# Binding the helices and loops of a Pseudomonas DUF2384 protein

An isoleucine near the C-terminus of this target, a DUF2384 domain-containing protein from Pseudomonas, lies where two helices of a 93-residue minibinder come together. All structures and binding outcomes here come from computation, not measurement.

Target sequence: MDLDPKDVALFFEMAARQSLRTERERIEQITAGFEETWLMALKSAFNLSQETLATIANVSTTTLGRIKSGMVLSQVASERIDRVAQVAMLAAEVFEDESVAAQWMSRPHDLLGGVTPLSLCETELGARQVRRVLHGIEWGSAA

Starting binder: PDEGEEDVAAHMRLLYRKLRARGLSEEEAREAVRELARRNPRNVERYRSAFRSAHEASRGGEQERRNAEKELRVLRRKAERWVDALVEAYLRQ

A model of the two together, with the target as the first chain:
């Protein structure tokens, strides 16, 4: 599956800015709700179907279609997107390339039970599994 | 043959060479490699799986292949760094 480099770069630019925020700032953003632009950036960067995007946003596909410019997302959707952004930044750090990281997150992996890292980020426990794989690659168990 | 396994084997051979360079005899280096692999089964499997996944992606379309080749280069550097860490850990014990 080909990903558009411009869309990937935009998402990682947003994720990089997010990663520089303090914990207090992130809590405030998630509580207030991320802007709908985050959802669109995610969709474009990973070439997501409406169904997958609706799952991440924790809404029906019908409700997803009603989200317009200027709207904010629910806290659940915001937490999920923040989580994807944080895992994406870690993957980019490990693989030293944003396009490589995006494609890695979009591929199923045997170590993750045959699912994509992106899908696991829907839950904190799933994202923890992804982080564990990435840290193992970066640091190894002997280090 | 499994290309992920070949990358792992190559790094086990690198580990052997580095241990020999540090003064272990042939017998000592072979035993050290076996012991280090045995003690780190999750990380060996983590690298095996990562190499396998990247090799599979390298057989995809042009963009997938280019990114997979970058991914493999990074994975090999990370694995080599891990090999260096294993050498140092073994020698400290």
């Amino acid at each position: 599956m080909d990903l558009d480099p411009k869309d990937v770069a935009l998402f990682f630019e947003m994720a990089a800015r997010q990663s520089l925020r303090t914990e207090r700032e992130r809590i405030e953003q998630i509580t207030a709700g991320f802007e709908e632009t985050w959802l669109m950036a995610l969709k474009s960067a990973f070439n997501l179907s409406q169904e997958t995007l609706a799952t991440i946003a924790n809404v029906s596909t019908t409700t997803l279609g009603r989200i317009k410019s200027g709207m904010v997302l629910s806290q659940v959707a915001s937490e999920r997107i923040d989580r994807v952004a944080q895992v994406a930044m870690l993957a980019a750090e490990v693989f030293e390339d944003e396009s490589v990281a995006a494609q890695w997150m979009s591929r199923p992996h045997d170590l993750l039970g045959g699912v994509t890292p992106l899908s696991l980020c829907e839950t904190e426990l799933g994202a923890r599994q992804v982080r564990r794989v990435l840290h193992g690659i970066e640091w190894g168990s002997a280090a | 043959p499994d290309e992920g396994e070949e990358d792992v084997a190559a790094h086990m051979r690198l580990l052997y060479r580095k241990l020999r360079a540090r003064g272990l005899s042939e017998e000592e280096a072979r035993e050290a490699v076996r012991e280090l692999a045995r003690r780190n089964p999750r990380n060996v499997e983590r690298y095996r799986s990562a190499f396998r996944s990247a090799h599979e992606a390298s057989r995809g379309g042009e963009q997938e292949r280019r990114n997979a080749e970058k991914e493999l280069r990074v994975l090999r550097r990370k694995a080599e760094r891990w090999v260096d860490a294993l050498v140092e850990a073994y020698l400290r014990q």

That isoleucine is Ile137. The binder's helix 3 runs from it along the target's Arg107 to Leu111 loop. Helix 4 crosses the target's Phe95 and Val100, meets the acidic Asp97, Glu96 and Glu138, and reaches the target's N-terminus. Each candidate is built on, and compared with, the best design so far, called the reference.

## Helix 4 over Val100

N67L: a better binder, by prediction. The binder's Asn67 rests against the target's Ser99 and Val100, and leucine keeps both while adding Gln103. A nonpolar side chain suits a valine neighbour, and the wider contact plausibly explains the gain. The edit enters the reference.

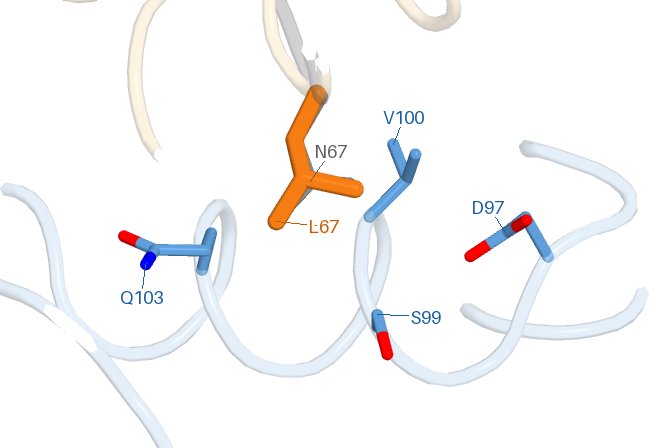
N67L beside the target's Asp97, Ser99, Val100 and Gln103, with the old side chain gray, the new one orange and target residues blue. These views use one predicted model apiece and draw its polar contacts as dashes; the description keeps to bonds found in a majority of the models.

## Around the target's C-terminal helix

Assessed together, N40D+N43Q are predicted to outperform the reference. The binder's Asn43 lies against the target's Gly140, whereas the longer glutamine hydrogen-bonds to the backbone of Gly136. In the binder's loop, Asn40 only grazes the target's Ser141, and aspartate makes no lasting contact. The new hydrogen bond is the likelier cause, though neither edit is tested alone. Both are kept.

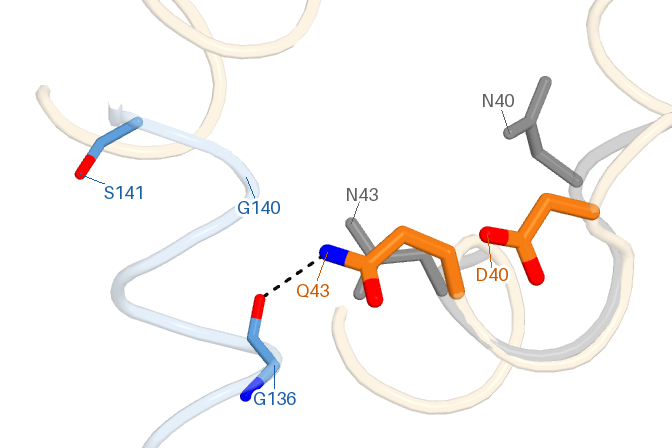
N40D and N43Q near the target's Gly136, Gly140 and Ser141.

According to the prediction, R46I+A85K binds better than the reference. In helix 3, Arg46 by now touches only the target's Leu111, while isoleucine also covers Gly136 and Ile137, a nonpolar patch suited to a branched hydrocarbon. In helix 4, Ala85 has no regular partner, but lysine reaches the backbone of the target's Trp139 with a hydrogen bond. Either could contribute, and both carry forward.

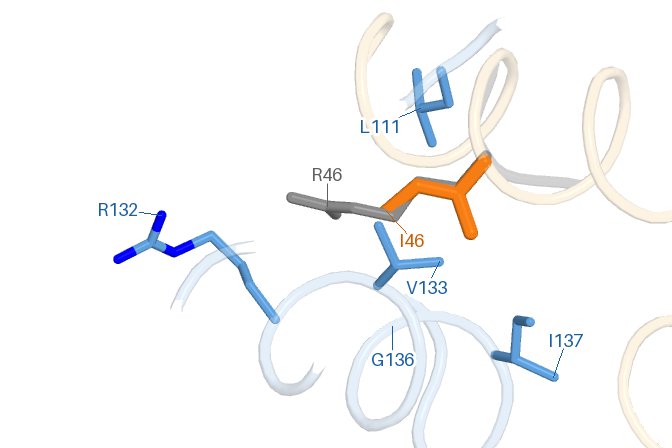
R46I among the target's Leu111, Arg132, Val133, Gly136 and Ile137.

If E64S+K78F were made, binding would probably be unchanged. The binder's Glu64 hydrogen-bonds to the backbone of the target's Met1; serine merely brushes Asp2 and Gln103. Phenylalanine gives up Lys78's salt bridges to the target's Glu96 and Glu138 but lies against Val94, Ile137 and Glu138. The binder's Arg81 also lets go of Glu138. Nonpolar contact may offset the lost charge pairs. The reference stands.

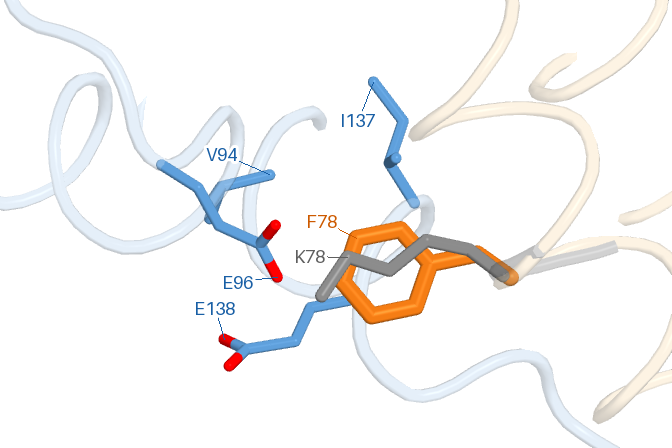
K78F with the target's Val94, Glu96, Ile137 and Glu138.

For Y47F+S53G, predicted affinity is level with the reference. Without its hydroxyl, the binder's ring at 47 still touches the target's Ile137 but cannot hydrogen-bond to its backbone. Ser53 bonds to the target's Arg107 and His109, and glycine retains only Arg107, through its own backbone. These helix 3 hydroxyls appear dispensable, but neither edit is adopted.

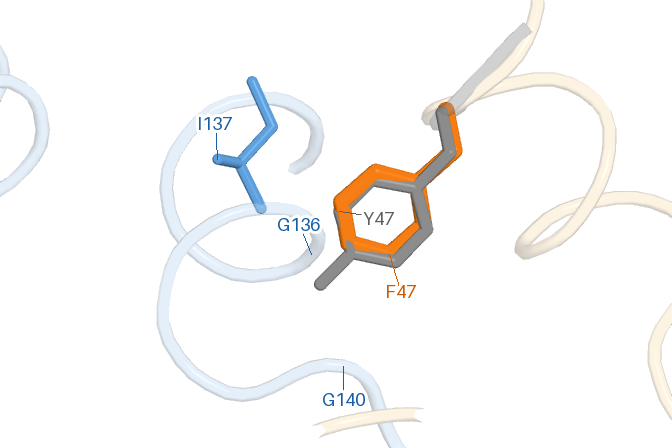
Y47F beside the target's Gly136, Ile137 and Gly140.

## From the target's N-terminus to the Leu111 loop

L67F+K70R: no change in predicted binding. Phenylalanine meets the same target residues as the binder's Leu67: Ser99, Val100 and Gln103. Arginine preserves Lys70's salt bridge to the target's Asp97 and its contact with Val100. Larger side chains doing the same jobs seem to add nothing, and the reference stays.

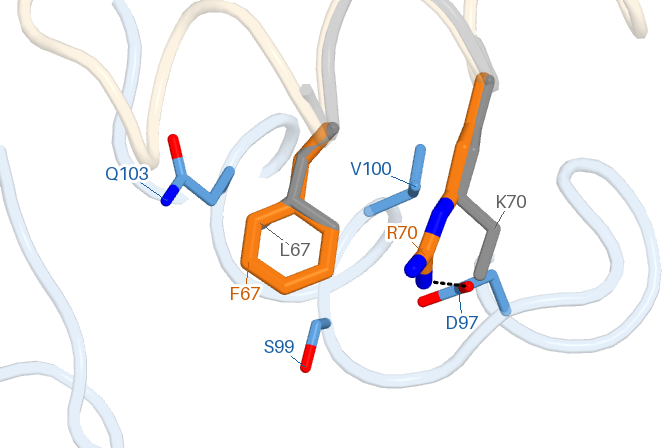
L67F and K70R facing the target's Asp97, Ser99, Val100 and Gln103.

Assessed as a pair, Q63K+L75W fall far below the reference in predicted binding. The binder's Gln63 hydrogen-bonds to the target's Gln103 and Leu3 backbone; lysine keeps only the contact with Asp2. Tryptophan, like Leu75, touches the target's Phe95 and Ile137, but the binder's Tyr47 and Ala50 no longer nestle against Ile137, and Lys78 loses Glu96. The bulky indole may crowd this junction of the two helices, although the lysine could share the blame. Both edits are dropped.

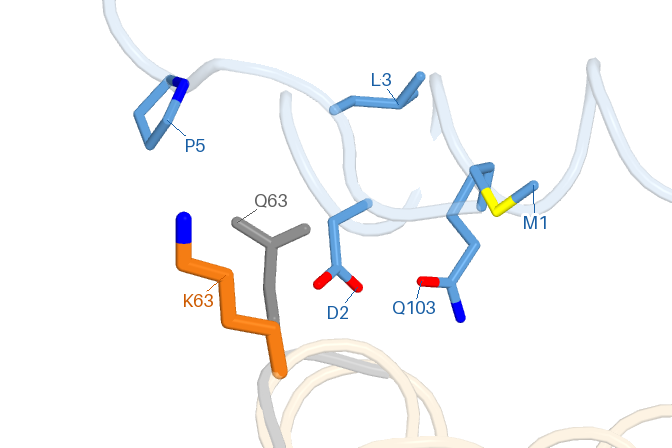
Q63K near the target's Met1, Asp2, Leu3, Pro5 and Gln103.

The prediction has S49D+L67V binding no differently from the reference. The binder's Ser49 bonds to the backbone of the target's Leu111. Aspartate extends this to His109 and the Asp110 backbone, while the binder's Ser53 loses His109, so the loop partly swaps partners. Valine at 67 keeps all of leucine's target neighbours. Neither edit is retained.

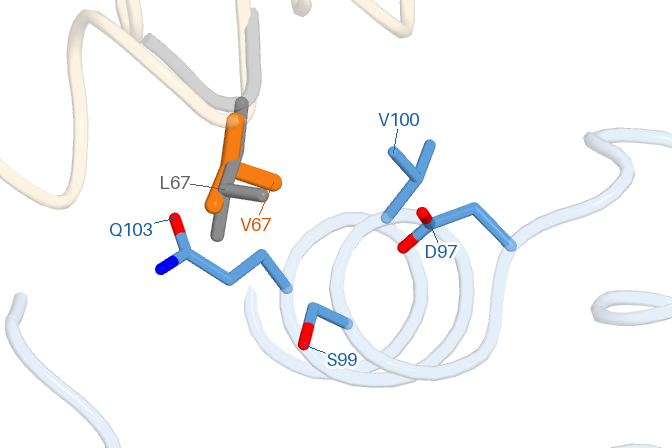
L67V against the target's Asp97, Ser99, Val100 and Gln103.

With Y47W+Q63H, binding would probably be unaffected. Tryptophan stays on the target's Ile137 without Tyr47's backbone hydrogen bond, and the binder's Ile46 and Ala50 slip off that residue. Histidine at 63 touches only the target's Asp2, just as lysine does. Since losing Gln63's hydrogen bonds is tolerated here, Trp75 becomes the stronger suspect for the earlier drop. The reference is unchanged.

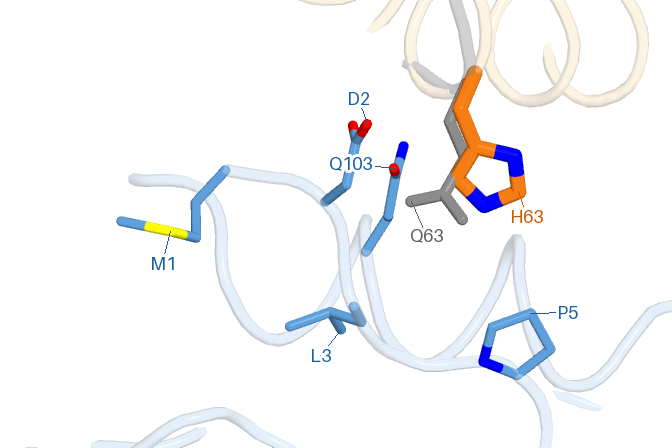
Q63H near the target's Met1, Asp2, Leu3, Pro5 and Gln103.

## Helix 3 and the acidic rim

For E45G+A54M, predicted affinity goes down. The binder's Glu45 only skims the target's Leu111 and glycine leaves it, while position 54 hardly reaches Arg107 as either alanine or methionine. The contacts do not explain the loss. Glycine may loosen helix 3, or methionine may fit poorly, and both are discarded.

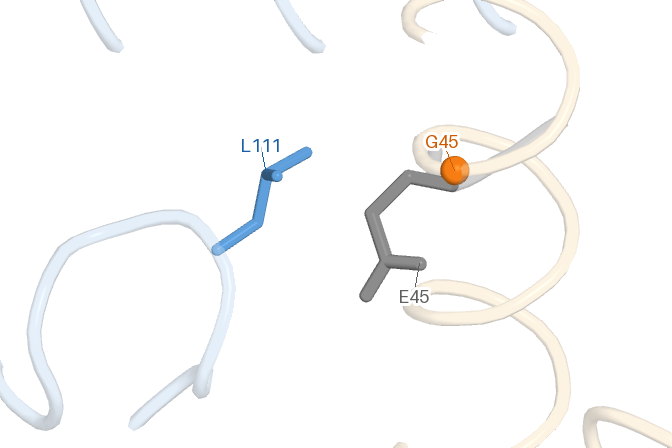
E45G beside the target's Leu111.

Q43N+Y47F: no shift in expected binding. Back at 43, asparagine now makes the same hydrogen bond as glutamine to the target's Gly136 backbone, so the longer side chain is not required for it. That also tempers any credit given to N43Q. Phenylalanine again keeps the contact with Ile137 without tyrosine's hydrogen bond. The reference holds.

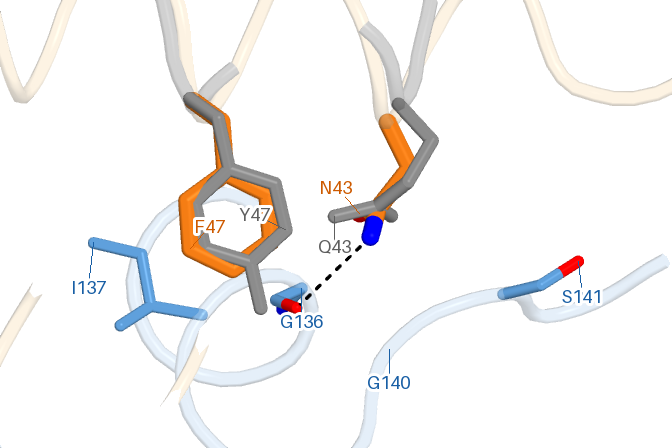
Q43N and Y47F with the target's Gly136, Ile137, Gly140 and Ser141.

Assessed in the model, I46D+K78R underperforms the reference by a wide margin. Aspartate leaves the target's Ile137 and scarcely reaches Leu111 and Gly136, all of which Ile46 covers. Arginine at 78 keeps the salt bridge to the target's Glu96, loses the one to Glu138, and gains Ile137 and Val94, including a backbone hydrogen bond to the latter. The binder's Arg81 loses Glu138 too, but it also does so in the neutral K78F candidate. A short, charged side chain on the nonpolar patch is therefore the likelier problem. The pair is set aside.

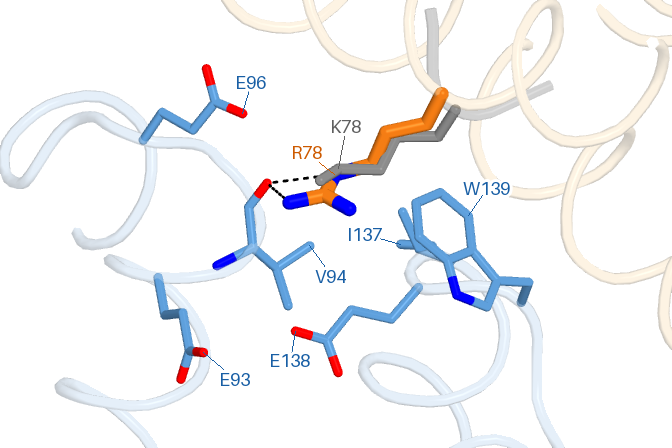
K78R among the target's Glu93, Val94, Glu96, Ile137, Glu138 and Trp139.

According to the prediction, R52N+R77L binds much like the reference. The binder's Arg52 pairs with the target's Asp110 and Arg77 with Glu96; asparagine barely reaches its partner and leucine makes no stable contact. The binder's Arg48 steps in at Asp110, and Lys78 already serves Glu96, which may cushion the losses. Neither edit is kept.

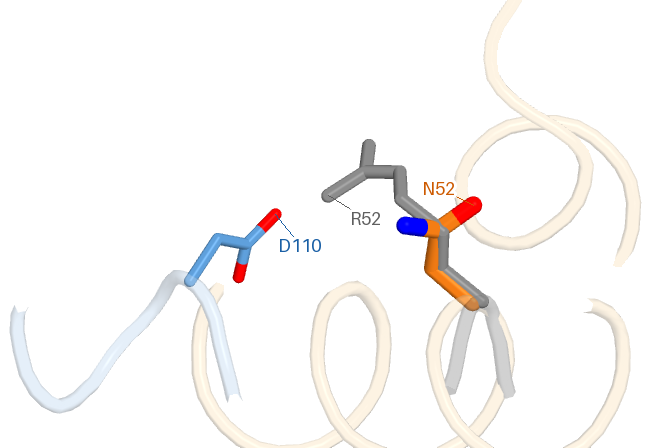
R52N beside the target's Asp110.

## The two ends of the site

If D40T+Q63R were made, binding would probably stay the same. Threonine settles against the target's Ala142, whereas the binder's Asp40 at most brushes Ser141. Arginine at 63 keeps the target's Asp2, adds Pro5, and replaces glutamine's hydrogen bonds with one to Ser99. These peripheral rearrangements bring no net gain, and the reference remains.

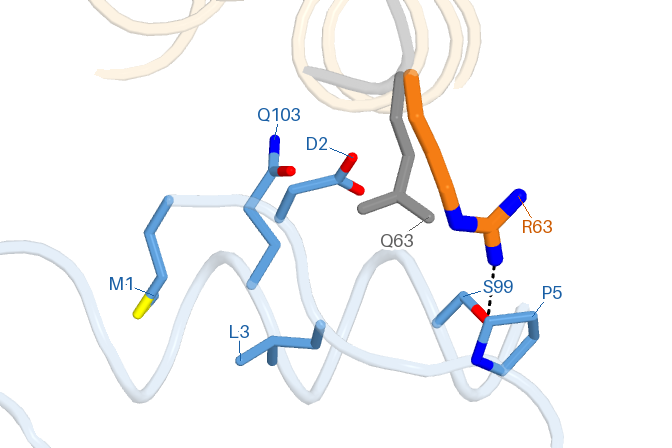
Q63R with the target's Met1, Asp2, Leu3, Pro5, Ser99 and Gln103.

For D40N+L67E, predicted affinity is flat. Asparagine at 40 engages the target's Ala142 and Ala143, bonding to the latter's backbone. Glutamate at 67 loses leucine's contact with the target's Val100 and approaches the like-charged Asp97, yet keeps Ser99 and Gln103. The edits may cancel, or touching Gln103, which every replacement for Asn67 does, may matter more than being nonpolar. Neither carries forward.

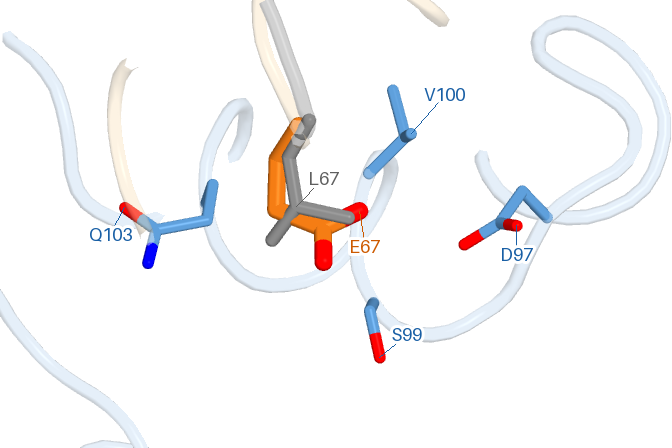
L67E facing the target's Asp97, Ser99, Val100 and Gln103.

S49Y+Q63Y: no change in modelled binding. Tyrosine at 49 lies against the target's Asp110 and Leu111 but lacks serine's backbone hydrogen bond. At 63, it keeps Asp2 and forgoes glutamine's bonds to Leu3 and Gln103. Both positions seem to have room for a ring without profiting from it, and the reference stands.

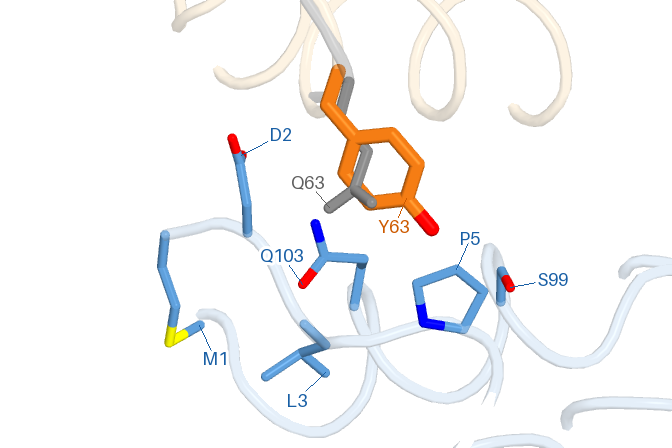
Q63Y near the target's Met1, Asp2, Leu3, Pro5, Ser99 and Gln103.

## What the target asks of a binder

The best design is N40D+N43Q+R46I+N67L+A85K, with a confidently modelled interface and far better predicted binding than the start.

Final binder: PDEGEEDVAAHMRLLYRKLRARGLSEEEAREAVRELARRDPRQVEIYRSAFRSAHEASRGGEQERRLAEKELRVLRRKAERWVDKLVEAYLRQ

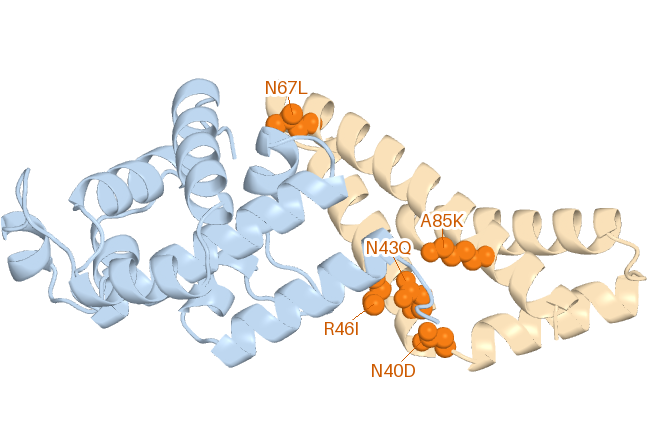
The final complex, with the target pale blue, the binder pale orange and side chains that differ from the start as orange spheres.

The predictions favor close nonpolar cover of the target's Leu111, Ile137 and Phe95, supplied by the binder's Ile46, Ala50, Val74, Leu75 and an aromatic ring at 47. Position 67 should touch the target's Gln103 as well as Ser99; leucine, the only edit tested alone, does this while covering Val100. An amide at 43 and lysine at 85 can hydrogen-bond to the target's backbone at Gly136 and Trp139.

Basic binder residues at 52, 70, 77, 78 and 81 complement the target's acidic rim, though several of their salt bridges can go at no apparent cost. Positions 40, 49 and 63 accept varied side chains. The changes to avoid, each inferred from a paired edit, are chiefly aspartate at 46 and tryptophan at 75, and less certainly glycine at 45 or methionine at 54.